# An antibody Fv against a MobA-like NTP transferase domain protein

The target was a MobA-like NTP transferase domain-containing protein from Anaerocolumna.

Target sequence: MKTVGLIVESEPLLFYKNATVIENFIHILKKAEVNLIVVVLGSHKKQIESLFNNKKVITIYNPGTTGSDLMSNVREGLRKILYIQNGEQKDELPYEALFILPGDRSTVTPSVLVKEQLLMKYCDAKILFPTLQGKKKYPPLIRFNILQDICDYNGGDGLEGALAQFEEETVYMEVCD

Starting heavy and light chains, each numbered sequentially: VH: QVQLVQSGAEVKKPGSSVKVSCKASGGTDTDSLFSWVRQAPGQGLEWMGWIIAANSLKNYAQKFQGRVIITADESSNTAYMELNSLKSEDTAVYYCAKPPPAPPGSRSDRPGLASLIWGQGTMVTVSS VL: DIVLTQTPLSLPVSLGDQASISCRSSQSVLRSNRISYFHWYLQKPGQSPKLLIYKVSNRFSGVPDRFSGSGSGTDFTLKISRVEAEDLGVYFCSQITRRLRITFGAGTKLELK

Here is the predicted structure of the unmutated complex.
């Protein structure tokens, strides 16, 4: 399965502490064999971007007040990813699914990401959400064919509302620990 | 073409445990899901749980939570179901089952996670 | 928990009859591409259940075209256009929840009058 990891800034103050967190997310995604990593940065692009110079990670700067809004950062990341997909060579396989990793709420390990990719091969679910003790955990795995619908969602409930459009096509994967 | 072969029939006393094995063969899928389903004599089908052998991801039916332990050995492509504290109402045929492989040439029409092919069944009789 | 209600529980027929079995879910079932994860099995006496229909209407390999499935939302139907002796047995509907829990209907016994 050819996948993308989308790391998004969700709170600017956490991003200063989170240069190590972003590096850890990149490490986790690479260990889970994620094929493309995109990072959306708000107000700290220059300070954080230099940490990724040798890691083949695409960075996007989303400045101003929109840069601190989770859904605005998700939209900018998705627009870039869809642009990349449309520019792919004919002989390359398309990306099939995407992880969304908000910096303040993603706590999973490489083993969980591998389990998500494996389980999605067994079902045609549009969204696969890990759960721990019944509670949703980031990151979900999302099929590419709904990314435009997520990007176009304008409700006030943001990312949660965008994902809720596909509730009947969402699978919950209970994990341990 | 996948075949599921289960361990033989067992007779158990109340309060004991049983461990049923299920070996998948004829297909090569090391990342394989196994479900366990039981059927008491003259009754319907009752799902117990599933496991993905590759990484031991599991899900148990609430009725069996705390009494059932489902495990797998990826290297032998074998799943196990252990049921503890047996009672006479646990007398049943125990089936293992798994999703069939995706059809060739169709990625959107696979049978899906709960569309199952079944082993031959293992009769477990609990009598005092 | 999602409950699947099959009707009828017993369906006496003559060979060559058309047969129809209904299954109703207490909640909407898991879907993908607007197709429900809803399946049908046949269990003949002394045998394991066998997959007949997956994802509402798809016949599994080797299943005759006299079997058809239909439905959406919470209401699903299995039809047999002309019953043959080999079709006798117990039919189970099945689905999977969004939390990946499997449930079965109580079964419908297709038997000779």
């Amino acid at each position: 399965m050819k996948t993308v990891g989308l790391i998004v800034e969700s709170e600017p103050l956490l991003f200063y502490k989170n240069a190590t967190v972003i590096e850890n997310f990149i490490h986790i995604l690479k260990k889970a064999e994620v094929n493309l990593i995109v990072v959306v940065l708000g107000s700290h692009k220059k300070q954080i971007e230099s940490l990724f110079n040798n890691k083949k990670v695409i960075t996007i700067y989303n400045p101003g007040t929109t840069g601190s809004d989770l859904m605005s950062n998700v939209r900018e990341g998705l627009r870039k990813i869809l642009y990349i997909q449309n520019g792919e060579q004919k002989d390359e396989l398309p990306y099939e699914a995407l992880f969304i990793l908000p910096g303040d709420r993603s706590t999973v390990t490489p083993s969980v990401l591998v389990k998500e990719q494996l389980l999605m091969k067994y079902c045609d679910a549009k969204i696969l959400f890990p759960t721990l003790q019944g509670k949703k955990k980031y990151p979900p795995l999302i099929r590419f064919n709904i990314l435009q619908d997520i990007c176009d969602y304008n409700g006030g409930d943001g990312l949660e509302g965008a994902l809720a459009q596909f509730e009947e096509e969402t699978v919950y994967m209970e994990v341990c620990d | 073409q996948v075949q599921l072969v289960q361990s033989g029939a067992e007779v158990k006393k109340p309060g004991s445990s049983v461990k049923v094995s299920c070996k998948a063969s004829g297909g090569t899928d090391t990342d394989s899901l196994f479900s366990w389903v039981r059927q008491a004599p003259g009754q319907g089908l009752e799902w117990m749980g599933w496991i993905i052998a590759a990484n031991s991801l599991k899900n148990y039916a609430q009725k069996f939570q705390g009494r059932v332990i489902i495990t797998a050995d990826e290297s032998s492509n074998t799943a196990y179901m252990e049921l503890n504290s047996l009672k006479s109402e646990d007398t049943a045929v125990y089936y293992c089952a798994k999703p069939p492989p995706a059809p060739p040439g169709s990625r959107s029409d696979r049978p899906g996670l709960a569309s199952l092919i079944w082993g031959q069944g293992t009769m477990v009789t609990v009598s005092s | 928990d999602i409950v699947l209600t099959q009707t009828p529980l017993s369906l006496p027929v003559s060979l060559g009859d058309q047969a129809s079995i209904s299954c109703r879910s207490s909640q909407s079932v898991l879907r993908s591409n607007r197709i429900s994860y809803f399946h049908w099995y046949l269990q003949k006496p002394g045998q394991s259940p066998k997959l007949l229909i997956y994802k509402v209407s798809n016949r599994f390999s080797g299943v005759p075209d006299r079997f058809s499935g239909s439905g959406s939302g919470t209401d699903f139907t299995l039809k047999i256009s002309r019953v043959e002796a080999e079709d006798l047995g117990v039919y189970f509907c099945s689905q999977i929840t969004r939390r990946l829990r499997i449930t079965f209907g109580a079964g419908t016994k297709l038997e000779l009058k």

All structures and binding effects were computed rather than measured, and would require experimental confirmation.

## The light-chain loops and their heavy-chain partners

The first candidate carried phenylalanine in place of heavy Leu57, tyrosine in place of light Arg99 and methionine in place of light Leu100. Its predicted hold on the target loosened relative to the starting design, which remained the incumbent. Heavy Phe57 still met target Met173, light Tyr99 hydrogen-bonded to the backbone of target Tyr172, and light Met100 exchanged target Val171 for Tyr122 and Cys123. The whole binder shifted, and light Leu30 lost its contacts.

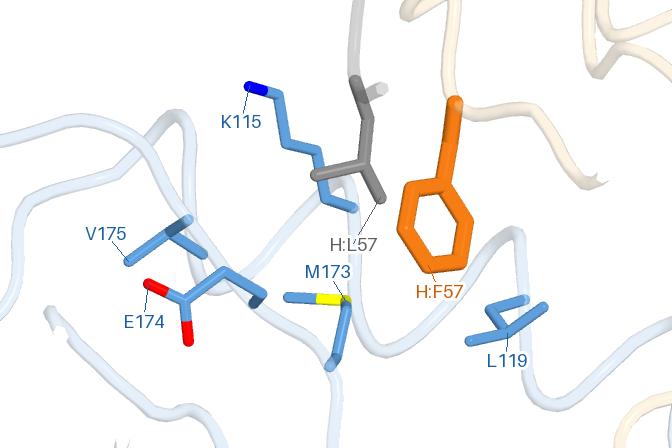
Phenylalanine (orange) in place of heavy Leu57 (gray), with target residues including Lys115, Leu119 and Met173 (blue). Dashes in these pictures mark polar contacts in a single prediction; only those that persist from model to model count as bonds in the text.

With alanine in place of heavy Gly112, aspartate in place of light Ser32 and phenylalanine in place of light Arg98, the binder was predicted to bind far less tightly. The glycine had made no lasting contact, but the serine had touched target Asp124, and the arginine target Glu168 and Tyr172. No reliable pose emerged, although a more negative binder plausibly suited this acidic patch poorly.

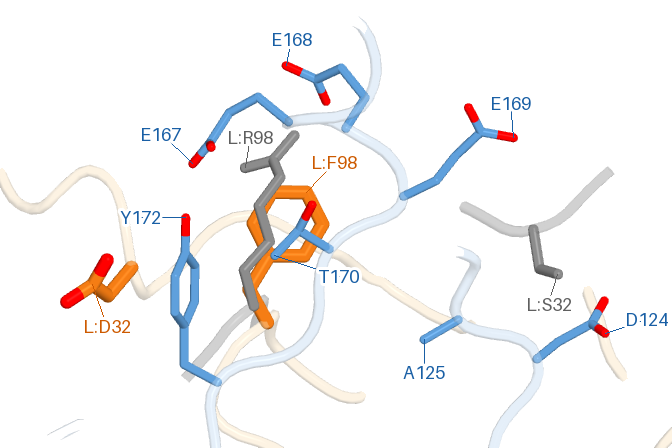
Phenylalanine and aspartate in place of light Arg98 and Ser32, with target residues including Asp124, Glu168 and Tyr172.

A candidate with tyrosine and asparagine in place of heavy Asp31 and Lys58, and methionine and glycine in place of light Leu30 and Arg99, was expected to bind far less avidly than the incumbent. Only the light-chain pair had made substantial contacts, Leu30 with target Glu169 and Val171, and Arg99 with target Tyr172. The complex was too uncertain to show what became of them.

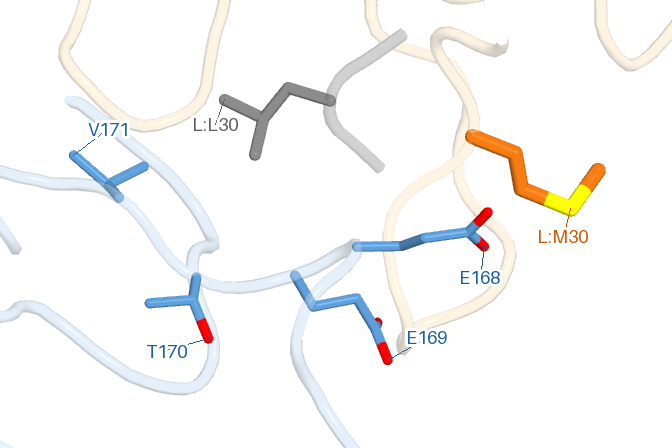
Methionine in place of light Leu30, overlaid on the earlier pose with target Glu168 to Val171.

## The third loops of both chains

With aspartate alone in place of heavy Arg110, the modelled hold loosened greatly. The arginine had hydrogen-bonded to the backbone of target Lys121, whereas the mutant could not be placed with confidence. The new negative charge, perhaps repelled by target Asp124, may have mattered more than the lost bond.

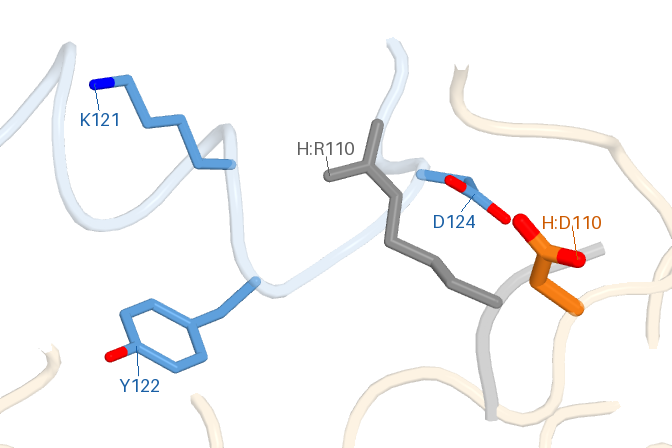
Aspartate in place of heavy Arg110, overlaid on the earlier pose with target Lys121, Tyr122 and Asp124.

With phenylalanines in place of heavy Asp31 and Leu113, and threonine and serine in place of light Arg98 and Leu100, the binder was computed to bind far less tightly. Heavy Leu113 had rested on target Tyr122, and light Leu100 on target Leu119 and Val171. A small, polar serine would probably cover that hydrophobic pair poorly, but no dependable structure supported this inference.

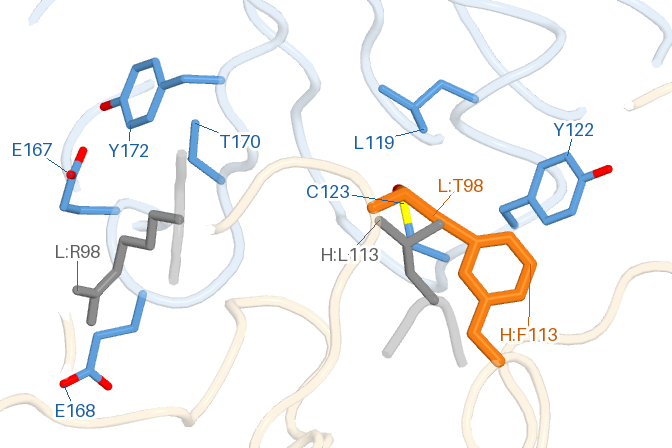
Threonine in place of light Arg98 and phenylalanine in place of heavy Leu113, overlaid on the earlier pose with target residues including Tyr122 and Tyr172.

The mutant with only phenylalanine in place of light Leu100 was expected to bind more avidly, and became the incumbent. The ring retained target Leu119 and Val171 and added Cys123, while heavy Trp50 also reached target Leu119. Fuller occupation of this hydrophobic patch apparently outweighed the loss of some light-chain contacts with target Glu168 and Glu169.

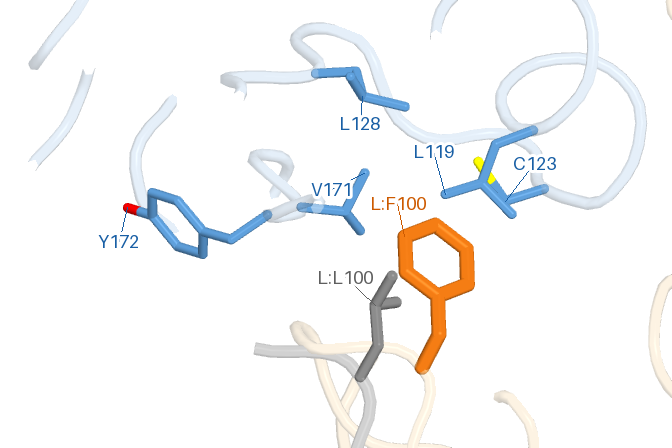
Phenylalanine in place of light Leu100, with target residues including Leu119, Cys123 and Val171.

With phenylalanine and alanine in place of heavy Leu33 and Gly105, and glycine and lysine in place of light Arg98 and Arg99, the predicted hold loosened sharply. Heavy Leu33 had lain against target Tyr122, while light Arg98 had formed a salt bridge with target Glu167 and paired its backbone with that of target Tyr172. Glycine may have made this segment too flexible, though the binding mode was unresolved.

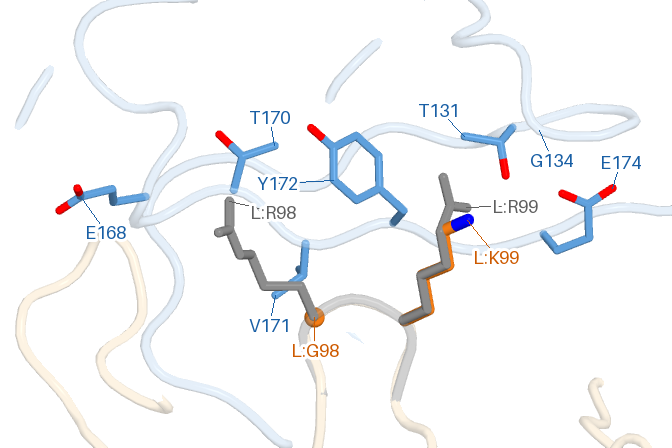
Glycine and lysine in place of light Arg98 and Arg99, overlaid on the earlier pose with target residues including Glu168, Val171 and Tyr172.

## The target helix and the acidic rim

With glutamate, proline and threonine in place of heavy Asn55, Asp109 and Arg110, the binder was predicted to bind more tightly, and all three mutations were carried forward. Heavy Glu55 kept the asparagine's contacts with target Lys115 and Leu118 and extended to Val114. The proline only grazed target Lys121 and Cys123, and the threonine gave up the hydrogen bond to Lys121. That bond was thus dispensable here, although no single mutation could be credited with the gain.

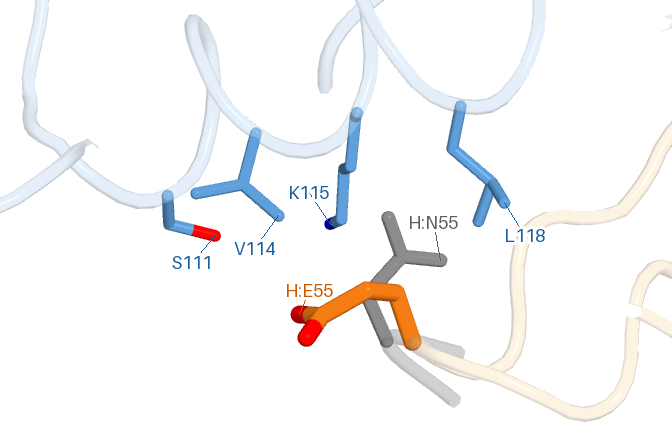
Glutamate in place of heavy Asn55, with target Ser111, Val114, Lys115 and Leu118.

A candidate with aspartate and valine in place of heavy Glu55 and Pro99, and arginine and aspartate in place of light Leu30 and Arg99, was expected to bind less avidly than the incumbent. Heavy Asp55 lost the helix contacts despite keeping the charge, suggesting that reach mattered. Packing also dwindled at the other three sites, against target Tyr122, Val171 and Tyr172 respectively.

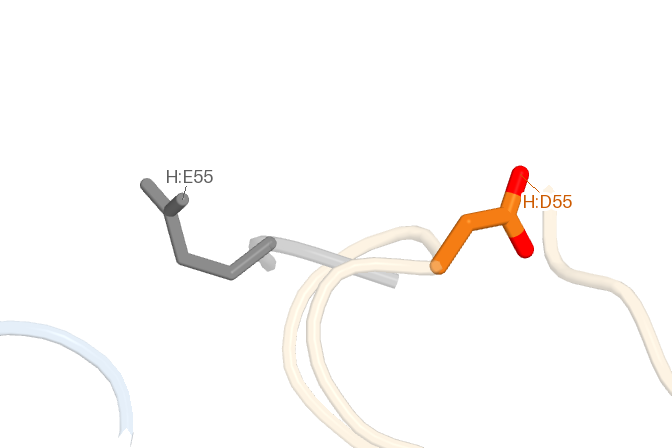
Aspartate in place of heavy Glu55, with the earlier binder overlaid on the new pose and no target residue close enough to draw.

With asparagine and histidine in place of heavy Asp29 and Ser32, and threonine in place of light Leu30, the computed hold was essentially unchanged, and the incumbent stood. Both heavy-chain residues had merely brushed target Tyr122, and neither replacement did more. Light Thr30 lacked the leucine's packing against target Val171, which therefore seemed to contribute little.

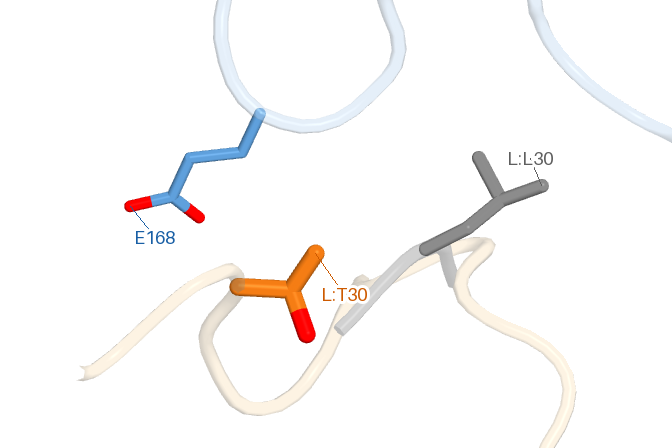
Threonine in place of light Leu30 near target Glu168, with the earlier binder overlaid on the new pose.

With tyrosines in place of heavy Arg107 and Pro109, and tryptophan in place of light Asn33, the binder was modelled to bind about as tightly, and none was retained. Unlike the arginine, heavy Tyr107 engaged the target, at Met1, Glu96, Met120, Lys121 and Arg143, while heavy Tyr109 found no stable partner. Light Trp33 traded hydrogen bonds to target Lys126 and Glu169 for packing against Glu169. Gains and losses may have cancelled.

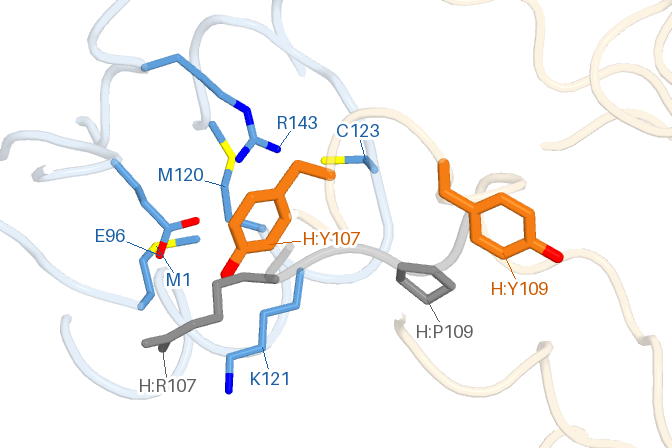
Tyrosines in place of heavy Arg107 and Pro109 near target residues including Met120, Lys121 and Arg143, with the earlier binder overlaid on the new pose.

## Around target Tyr122 and the light-chain loops

The candidate with threonine and phenylalanine in place of heavy Arg107 and Leu113, and asparagine and aspartate in place of light Arg31 and Thr97, was expected to bind more avidly, and replaced the incumbent. Heavy Phe113 spanned target Leu119 and Tyr122, where leucine had reached only Tyr122, and heavy Pro109 and Pro111 gained packing nearby. Light Asn31 lost the arginine's salt bridge to target Glu168, and the other two sites remained disengaged. The ring was a plausible contributor, but it was never tested alone and had also appeared in a much poorer candidate.

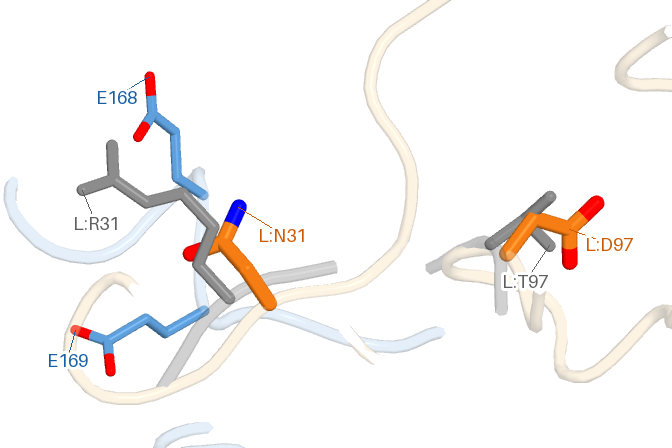
Asparagine and aspartate in place of light Arg31 and Thr97, with target Glu168 and Glu169.

With glutamate and phenylalanine in place of heavy Asp31 and Leu57, and tyrosine and proline in place of light Arg99 and Phe100, the predicted hold loosened. The new aromatic residues kept their predecessors' partners, and heavy Glu31 gained a salt bridge to target Lys121. However, light Pro100 fell short of target Cys123 and Tyr172, and heavy Pro111 lost its packing, which probably cost more than the bridge supplied.

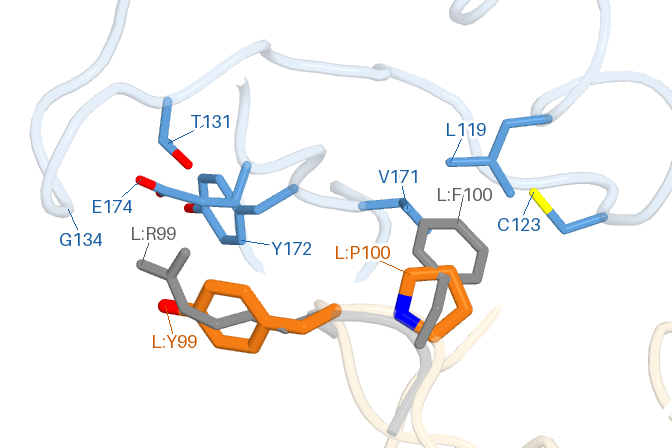
Proline and tyrosine in place of light Phe100 and Arg99, with target residues including Leu119, Cys123, Val171 and Tyr172.

With asparagine in place of light Ser36, the binder was predicted to bind about as tightly, and the incumbent was kept. Neither side chain made lasting contact with the target.

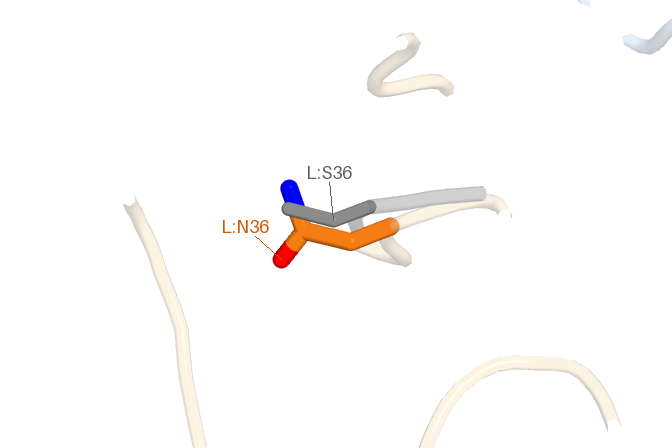
Asparagine in place of light Ser36, with no target residue close enough to draw.

## The interface as a whole

The best design combined heavy Glu55, Thr107, Pro109, Thr110 and Phe113 with light Asn31, Asp97 and Phe100. It was predicted to bind far better than the starting design, through a confidently modelled interface.

Final sequences: VH: QVQLVQSGAEVKKPGSSVKVSCKASGGTDTDSLFSWVRQAPGQGLEWMGWIIAAESLKNYAQKFQGRVIITADESSNTAYMELNSLKSEDTAVYYCAKPPPAPPGSTSPTPGFASLIWGQGTMVTVSS VL: DIVLTQTPLSLPVSLGDQASISCRSSQSVLNSNRISYFHWYLQKPGQSPKLLIYKVSNRFSGVPDRFSGSGSGTDFTLKISRVEAEDLGVYFCSQIDRRFRITFGAGTKLELK

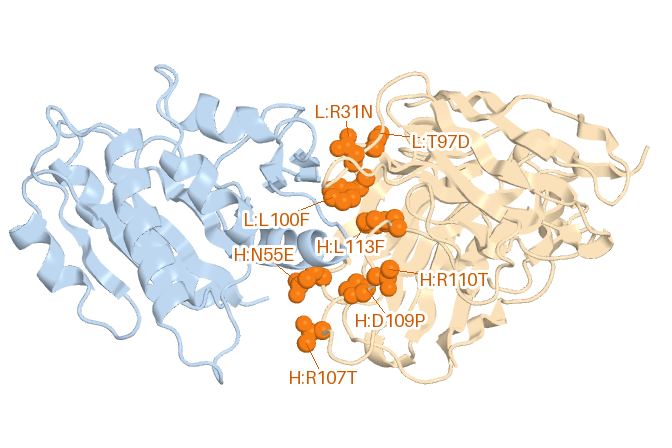
The final complex, with the target pale blue, the binder pale orange and the mutated side chains as orange spheres.

The predictions favored hydrophobic coverage of target Leu118, Leu119, Tyr122, Cys123 and Val171. Phenylalanine at light 100 was the only gain isolated by a single mutation. Phenylalanine at heavy 113 and a long glutamate at heavy 55 were favored within combinations, while heavy Leu33, Trp50, Ile52, Leu57, Pro109 and Pro111 completed the packing. Polar anchors joined light Tyr37 and Lys55 to target Asp124, the heavy Gly112 backbone to target Tyr122, and the light Arg98 backbone to target Tyr172.

The predictions disfavored aspartate at heavy 110. They also disfavored every candidate that replaced light Arg98 or Arg99, put serine, proline or methionine at light 100, or shortened heavy Glu55, although these mutations always came with others. Additional contacts at the periphery did not by themselves ensure tighter predicted binding.